Student: The target is a bacterial single-stranded DNA-binding protein: MNSVSLTGYLVANIESTEKGFVNFLLIAPRSASPGGTPRTDAIPCSCSGSEAAFAKAYLKKGSNIKVTGSIRVYGKEWCVNVNKISIGT

The starting antibody Fv, numbered sequentially along each chain, is: VH: QVQLVQSGAEVKKPGSSVKVSCKASGGTSSDYAIGWVRQAPGQGLEWVGSVIPKYDLANYARKFQGRVTITADKSSNIAYMELTSLRFEDTAVYYCARNLGDTPSPSKSIRWLIFEVWGQGTTVTVSS VL: QSALTQPPSASGSPGQSVTISCTGTYNDNIDTNYVSWYQQHAGKVPKLMIFEVDERPSGVPDRFSGSKSGNTASLTVSGLQAEDEADYYCSSRRFMRLYLVFGGGTKLTVL

Predicted complex (target, then binder):
Amino acid sequence: MNSVSLTGYLVANIESTEKGFVNFLLIAPRSASPGGTPRTDAIPCSCSGSEAAFAKAYLKKGSNIKVTGSIRVYGKEWCVNVNKISIGT
Amino acid sequence: QVQLVQSGAEVKKPGSSVKVSCKASGGTSSDYAIGWVRQAPGQGLEWVGSVIPKYDLANYARKFQGRVTITADKSSNIAYMELTSLRFEDTAVYYCARNLGDTPSPSKSIRWLIFEVWGQGTTVTVSS
Amino acid sequence: QSALTQPPSASGSPGQSVTISCTGTYNDNIDTNYVSWYQQHAGKVPKLMIFEVDERPSGVPDRFSGSKSGNTASLTVSGLQAEDEADYYCSSRRFMRLYLVFGGGTKLTVL
Repeated sequence: MNSVSLTGYLVANIESTEKGFVNFLLIAPRSASPGGTPRTDAIPCSCSGSEAAFAKAYLKKGSNIKVTGSIRVYGKEWCVNVNKISIGT
Repeated sequence: QVQLVQSGAEVKKPGSSVKVSCKASGGTSSDYAIGWVRQAPGQGLEWVGSVIPKYDLANYARKFQGRVTITADKSSNIAYMELTSLRFEDTAVYYCARNLGDTPSPSKSIRWLIFEVWGQGTTVTVSS
Repeated sequence: QSALTQPPSASGSPGQSVTISCTGTYNDNIDTNYVSWYQQHAGKVPKLMIFEVDERPSGVPDRFSGSKSGNTASLTVSGLQAEDEADYYCSSRRFMRLYLVFGGGTKLTVL
């Protein structure tokens, strides 16, 4: 199984490519370390098709969202290949 | 107008550690990045790492992983780079730099790694 | 060895144009839309000249221009002047990462 479910927020507007992909950086909070401050992860996300159209229409800096998808590796890097985006309240 | 002022020159022995400070003055943005770039004598620019204080995010060049820690104190506007297990090859000028601010035109990419403002540099010499 | 390759030197006479190349690779995930150029005079701190391939910060003369074709970005200095003699570095990020790479640098000589 290759499945990811994340919640977080955007710190920048989405990025579009010439091939119709939409890319964005999802900031996901982690539990605080013992004795330390809360930490976050910067999760690279990519989508295409109807989810890319949704992202272009509705996502902006500050959006709180949930994403579901899978890990995809390319070159020396990886991203979440997003299947579904849901806007939070 | 943002200005970056770094701590003074350091002479260190191999195997020790150095901690360089970078104080920002001016500017009002909380959504900024501080990068650290070094330059060995006669050599080019080399990115060491960056921190984004608002989000407690940091990352480092692969060659420095495990030896460098970059932090920021948001209340004092001071960023720090600590490099441990110093080697002769770590002899360099270490610059801090702050990212390009937003322009009137929308950007499609986050500008955390576009360095507009540079500190004066801190010379670190590793010598026995 | 850098993931961004620049020629080690370039030269031109006053009034001419000089172009400096910066070539990345897909295998290192270099974002060719994120290229910046920095000028560094001897003994001075670097100065941002171009960002996002072809954008100029306020105060940079328009005789400095940037472009790209494929995996190669270019800095063109037109109307070459003596004060343009400096080292020039390209930089870019790994795609969608908080990870920066500098090119090896090009020493520009004004003849």

Tutor: All structures and binding effects here are computed, not measured.

Student: What happens with HC Lys54 to Ile, LC Asn29 to Asp and LC Arg93 to Tyr?

Tutor: The design ranks far lower and has no reliable pose. LC Arg93 formed a salt bridge with target Glu15, which tyrosine cannot do. LC Asn29 lay against target Glu77, where aspartate could be repelled. HC Lys54 had no steady contact.

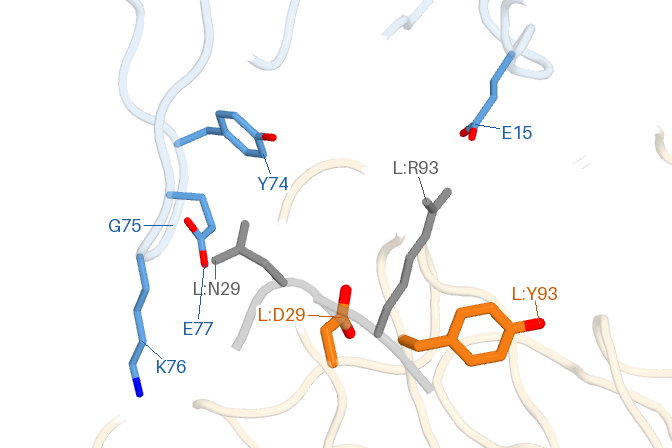
LC Asn29 to Asp and Arg93 to Tyr are overlaid on the earlier pose near target Glu15 and Glu77, with old side chains gray, new ones orange and target residues blue. Here and below, any dashes link polar atoms that lie close in one sampled model; a bond that most other predictions lack is treated as absent in the text.

Student: And HC Lys108 to Ile, LC Tyr26 to Val and LC Arg97 to Asn?

Tutor: This is predicted to be strongly deleterious, leaving the pose uncertain. The first two positions only graze the target. LC Arg97, however, rested on target Pro44, paired with Glu77 and hydrogen-bonded to the Trp78 backbone, so losing its reach and charge is the likeliest cause.

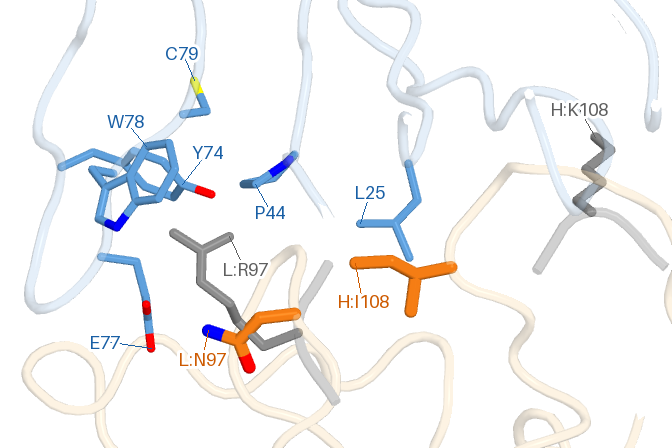
LC Arg97 to Asn and HC Lys108 to Ile are overlaid on the earlier pose, with target Pro44, Glu77 and Trp78.

Student: What about HC Ile110 to Pro, LC Tyr26 to Thr and LC Asn27 to Arg?

Tutor: Together they are predicted to be neutral, so we keep the start. Proline sits on target Ala12 as isoleucine did, and both LC positions lose only marginal contacts. The pose shifts and LC Asp28 loses its salt bridge to target Lys76, suggesting that pairing is dispensable.

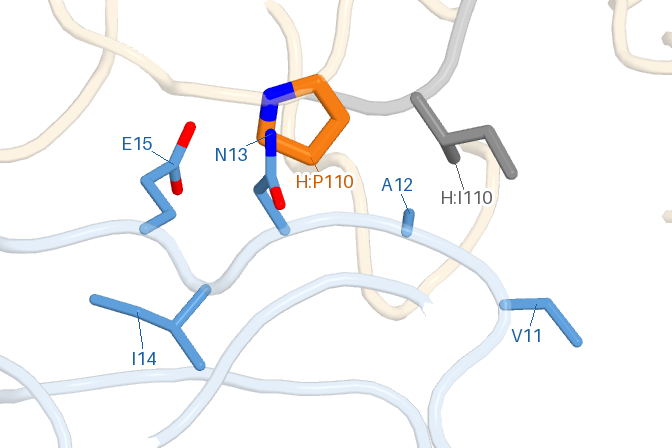
HC Ile110 to Pro is shown beside target Val11 and Ala12.

Student: Suppose we take HC Ile110 to Asp, LC Tyr26 to Arg and LC Met96 to Ser?

Tutor: That is a much poorer predicted binder, with no dependable placement. Aspartate puts charge where HC Ile110 touched nonpolar target Ala12, and serine is probably too short to replace LC Met96 against target Asn23 and Phe24. Either could matter.

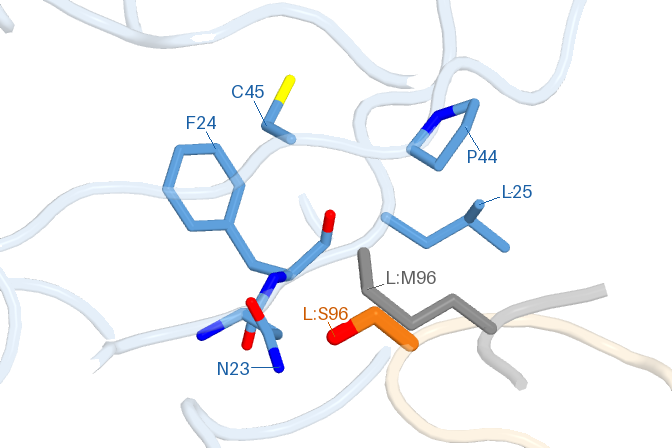
LC Met96 to Ser is shown with target Asn23 and Phe24.

Student: How about HC Lys108 to Ser, LC Asp28 to Trp and LC Arg97 to Val?

Tutor: It ranks lower, and its pose is unresolved. The new residues cannot form the salt bridges from LC Asp28 to target Lys76 or LC Arg97 to target Glu77. Since the former seemed dispensable, I suspect the arginine again.

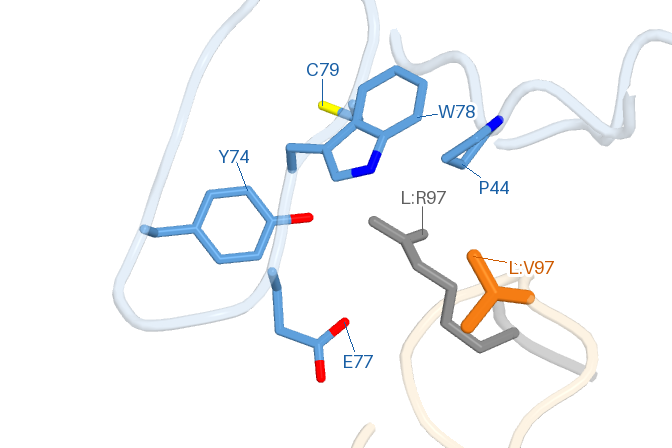
LC Arg97 to Val is shown near target Pro44, Glu77 and Trp78.

Student: And HC Tyr55 to His, Leu57 to Phe and Lys108 to Ile?

Tutor: These are expected to reduce affinity sharply, and no clear pose emerges. HC Tyr55 covered target Tyr9 and Val11, while HC Leu57 met target Ala42. A smaller, polar ring at 55 or a bulkier one at 57 may fit badly.

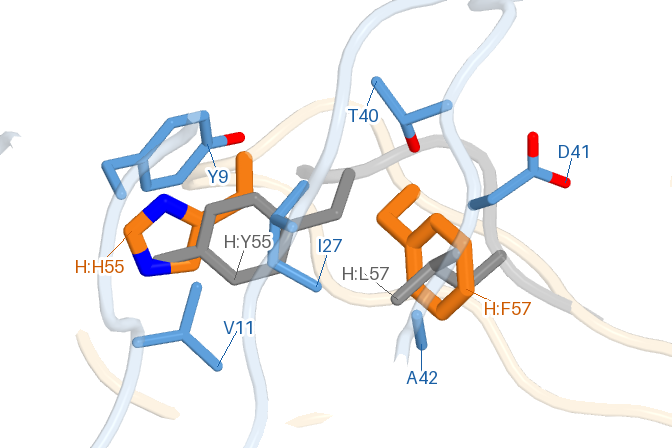
HC Tyr55 to His and Leu57 to Phe are shown with target Tyr9, Val11 and Ala42.

Student: What do HC Tyr55 to Gln and LC Asn27 to Arg do?

Tutor: They are predicted to be beneficial, making this the best design so far. Glutamine keeps tyrosine's contacts with target Tyr9, Val11 and Thr40 and adds a hydrogen bond to Tyr9. HC Asp56 gains backbone hydrogen bonds with target Thr40. These gains may outweigh placing LC Arg27 near the positive target Lys76 and losing the salt bridge from HC Asp31 to target Lys61.

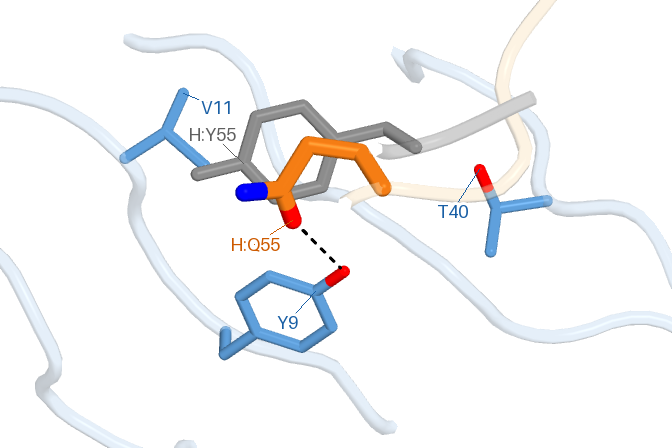
HC Tyr55 to Gln is shown with target Tyr9, Val11 and Thr40.

Student: Building on that, what about HC Leu57 to His and Lys108 to Met?

Tutor: The pair is computed to be very unfavorable, without a trustworthy pose. HC Leu57 lay against target Asp41 and Ala42, and HC Lys108 against target Glu15. Histidine may fit leucine's site poorly, while methionine removes a positive charge beside an acid.

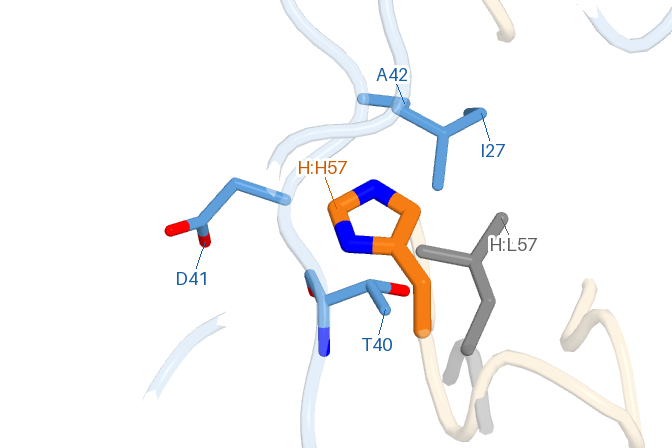
HC Leu57 to His is shown near target Asp41 and Ala42.

Student: And HC Asp56 to Ile, Ala58 to Ile and Ser109 to Leu?

Tutor: This ranks far below the best design so far. HC Leu109 gains nonpolar contact with target Ala12 and Leu25, and HC Ile58 makes no lasting contact. But the pose moves: HC 56 loses target Arg39 and part of its bonding to Thr40, and HC Gln55 leaves target Tyr9 and Val11, which may be the main cost.

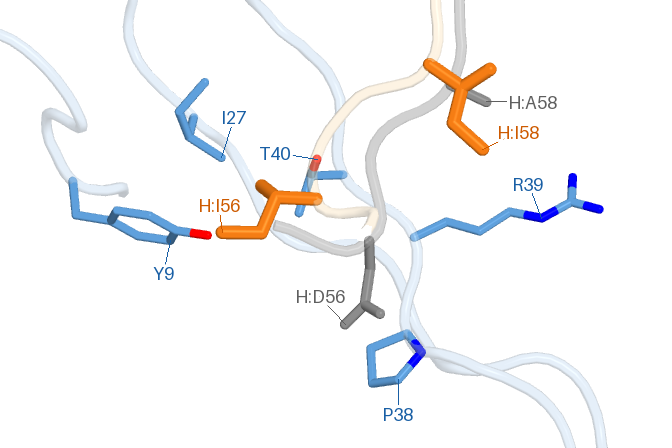
HC Asp56 to Ile and Ala58 to Ile are shown with target Tyr9, Arg39 and Thr40.

Student: What about HC Gln55 to Met, Asp56 to Trp and Ile110 to Phe?

Tutor: They are predicted to be strongly deleterious. Methionine keeps the packing but loses the hydrogen bond to target Tyr9. Tryptophan trades target Arg39 for Thr37 and Pro38, and phenylalanine trades target Val11 and Ala12 for Leu25. Salt bridges to target Lys61 also appear, so the contacts do not readily explain so large a drop.

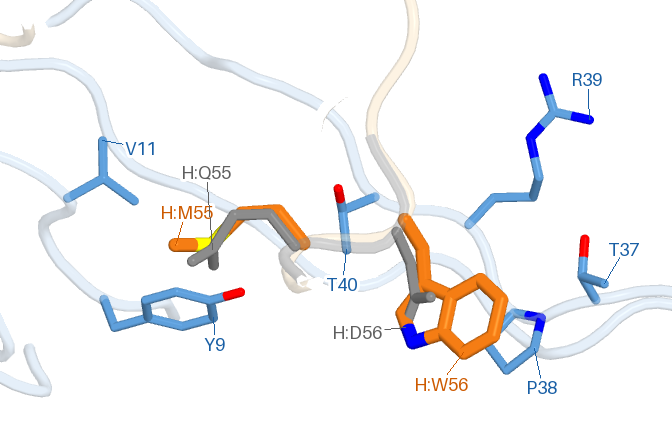
HC Gln55 to Met and Asp56 to Trp are shown with target Tyr9, Thr37, Pro38 and Arg39.

Student: Take HC Asp56 to His, HC Leu57 to Pro and LC Asp28 to Glu.

Tutor: That gives a much poorer predicted binder. Histidine retains the bonds to target Thr40, but proline sits on target Arg39 instead of Asp41 and Ala42, and LC 28 loses target Lys76. In the shifted pose, HC Gln55 again leaves target Tyr9 and Val11. Proline's rigid backbone may distort this loop.

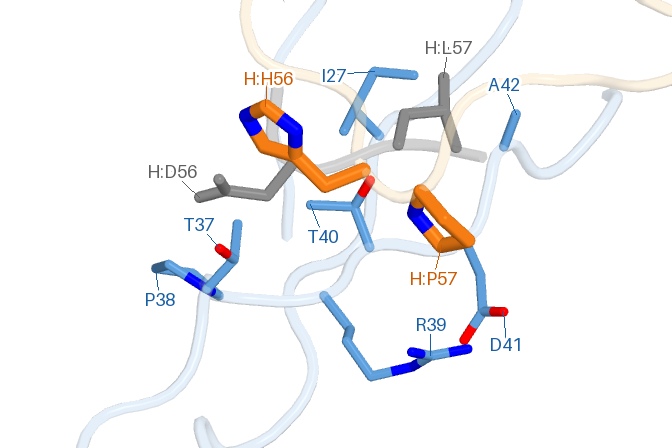
HC Asp56 to His and Leu57 to Pro are shown with target Arg39, Thr40, Asp41 and Ala42.

Student: How do HC Gln55 to Thr, HC Lys108 to Glu and LC Arg94 to Thr fare?

Tutor: They rank far lower, and the placement is uncertain. Threonine at HC 55 may not reach target Tyr9, HC Glu108 could repel target Glu15, and LC 94 can no longer form its salt bridge with target Glu77.

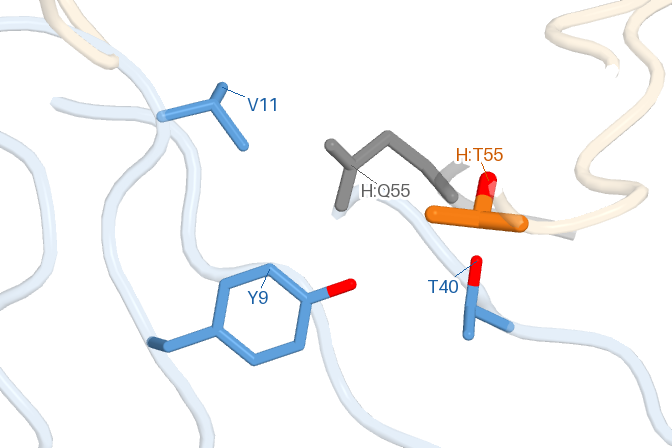
HC Gln55 to Thr is overlaid on the earlier pose by target Tyr9, Val11 and Thr40.

Student: And HC Gln55 to Tyr, Asp56 to Ile and Ser109 to Leu?

Tutor: These are expected to enhance affinity, and all carry forward. The pose shifts, with HC Tyr55 on target Tyr9 and Val11, HC Leu109 on target Ala12 and Leu25, and HC Ser105 and Pro106 hydrogen-bonding to target Lys61. HC Ile56 only brushes the target. The same Ile56 and Leu109 ranked far lower alongside HC Gln55 and Ile58, so their effect seems to depend on context.

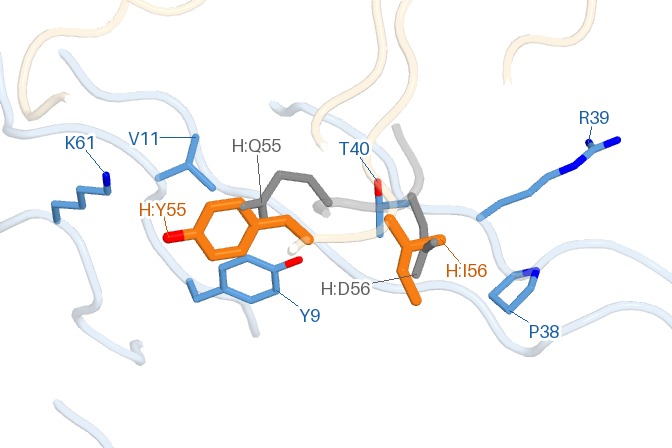
HC Gln55 to Tyr and Asp56 to Ile are shown with target Tyr9, Val11, Pro38 and Thr40.

Student: What about HC Leu57 to Arg, HC Leu109 to Met and LC Leu98 to Phe?

Tutor: This is computed to be highly unfavorable, with no convincing pose. All three leucines touched nonpolar target residues: HC 57 met Val11 and Ile27, while HC 109 and LC 98 shared Leu25. Added charge or altered shape probably suits those surfaces poorly.

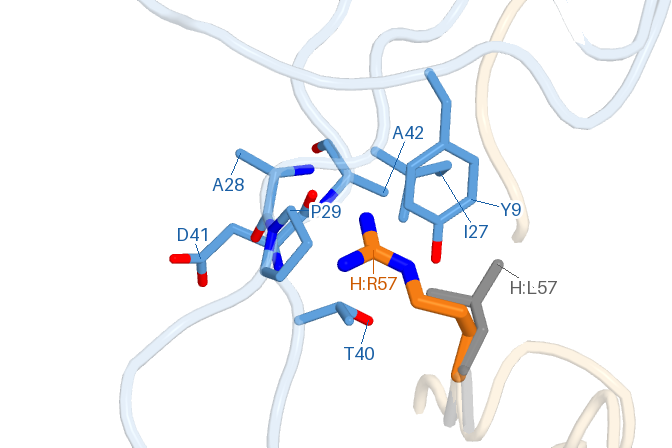
HC Leu57 to Arg is overlaid on the earlier pose near target Ile27 and Ala42.

Student: And HC Ala33 to Ser, HC Leu100 to Thr and LC Arg27 to Asn?

Tutor: This is a better predicted binder and becomes the best design so far. Asparagine removes a positive charge beside target Lys76, which may help. Neither HC position contacts the target steadily before or after, so any effect of theirs is presumably indirect. Elsewhere, HC Tyr55 regains its backbone bond to target Thr40, and HC Ile56 settles against target Thr37 and Arg39.

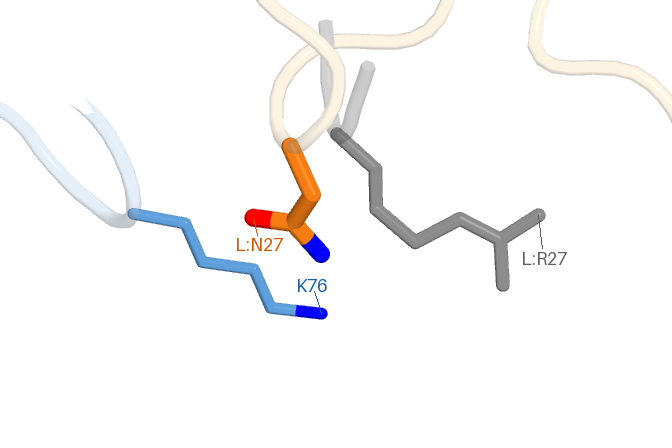
LC Arg27 to Asn is shown with target Lys76.

Student: What follows from HC Asp31 to Lys, HC Tyr55 to His and LC Leu98 to Ile?

Tutor: The design ranks much lower. HC 31 exchanges a salt bridge with target Lys61 for a like-charge encounter, and LC 98 loses most of its contact with target Leu25. Histidine preserves tyrosine's contacts and adds a hydrogen bond to target Tyr9, so the other two mutations are likelier causes.

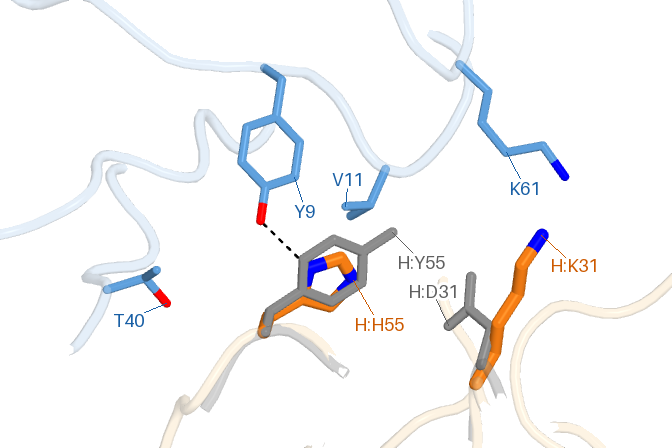
HC Tyr55 to His and Asp31 to Lys are shown with target Tyr9, Val11 and Lys61.

Student: Which design is best overall?

Tutor: The one that differs from the start by HC Ala33 to Ser, Asp56 to Ile, Leu100 to Thr and Ser109 to Leu. It ranks far higher than the start, with a confidently predicted interface: VH: QVQLVQSGAEVKKPGSSVKVSCKASGGTSSDYSIGWVRQAPGQGLEWVGSVIPKYILANYARKFQGRVTITADKSSNIAYMELTSLRFEDTAVYYCARNTGDTPSPSKLIRWLIFEVWGQGTTVTVSS VL: QSALTQPPSASGSPGQSVTISCTGTYNDNIDTNYVSWYQQHAGKVPKLMIFEVDERPSGVPDRFSGSKSGNTASLTVSGLQAEDEADYYCSSRRFMRLYLVFGGGTKLTVL

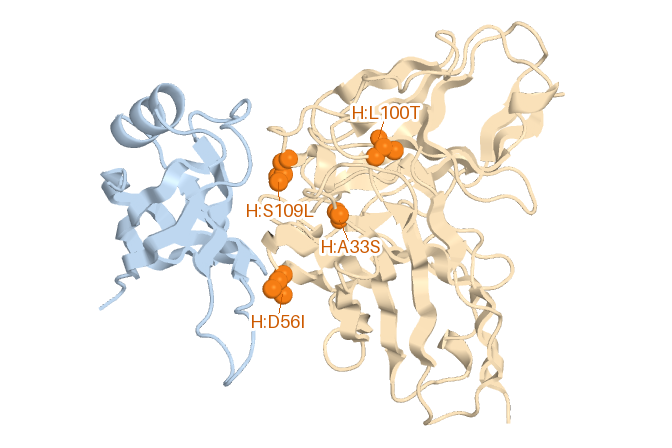
The final complex shows the target in pale blue, the binder in pale orange and the changed side chains as orange spheres.

Student: What does this target want from a binder?

Tutor: No mutation was tested alone, but the predictions favor nonpolar packing flanked by matched charges. They favor tyrosine at HC 55, or glutamine in some settings, over target Tyr9 and Val11, with HC Trp112 also on Val11. HC Ile56 pairs its backbone with target Thr40, beside HC Leu57 on target Asp41 and Ala42. Leucines at HC 109 and LC 98 cover target Leu25, and the long LC Met96 reaches target Asn23, Pro44 and Cys79. For charge, they favor LC Arg97 against target Glu77 and HC Asp31 against target Lys61.

They disfavor designs that replace HC Leu57 or Lys108, shorten LC Met96 or Arg97, reverse the charge at HC 31, or pull HC 55 away from target Tyr9 and Val11.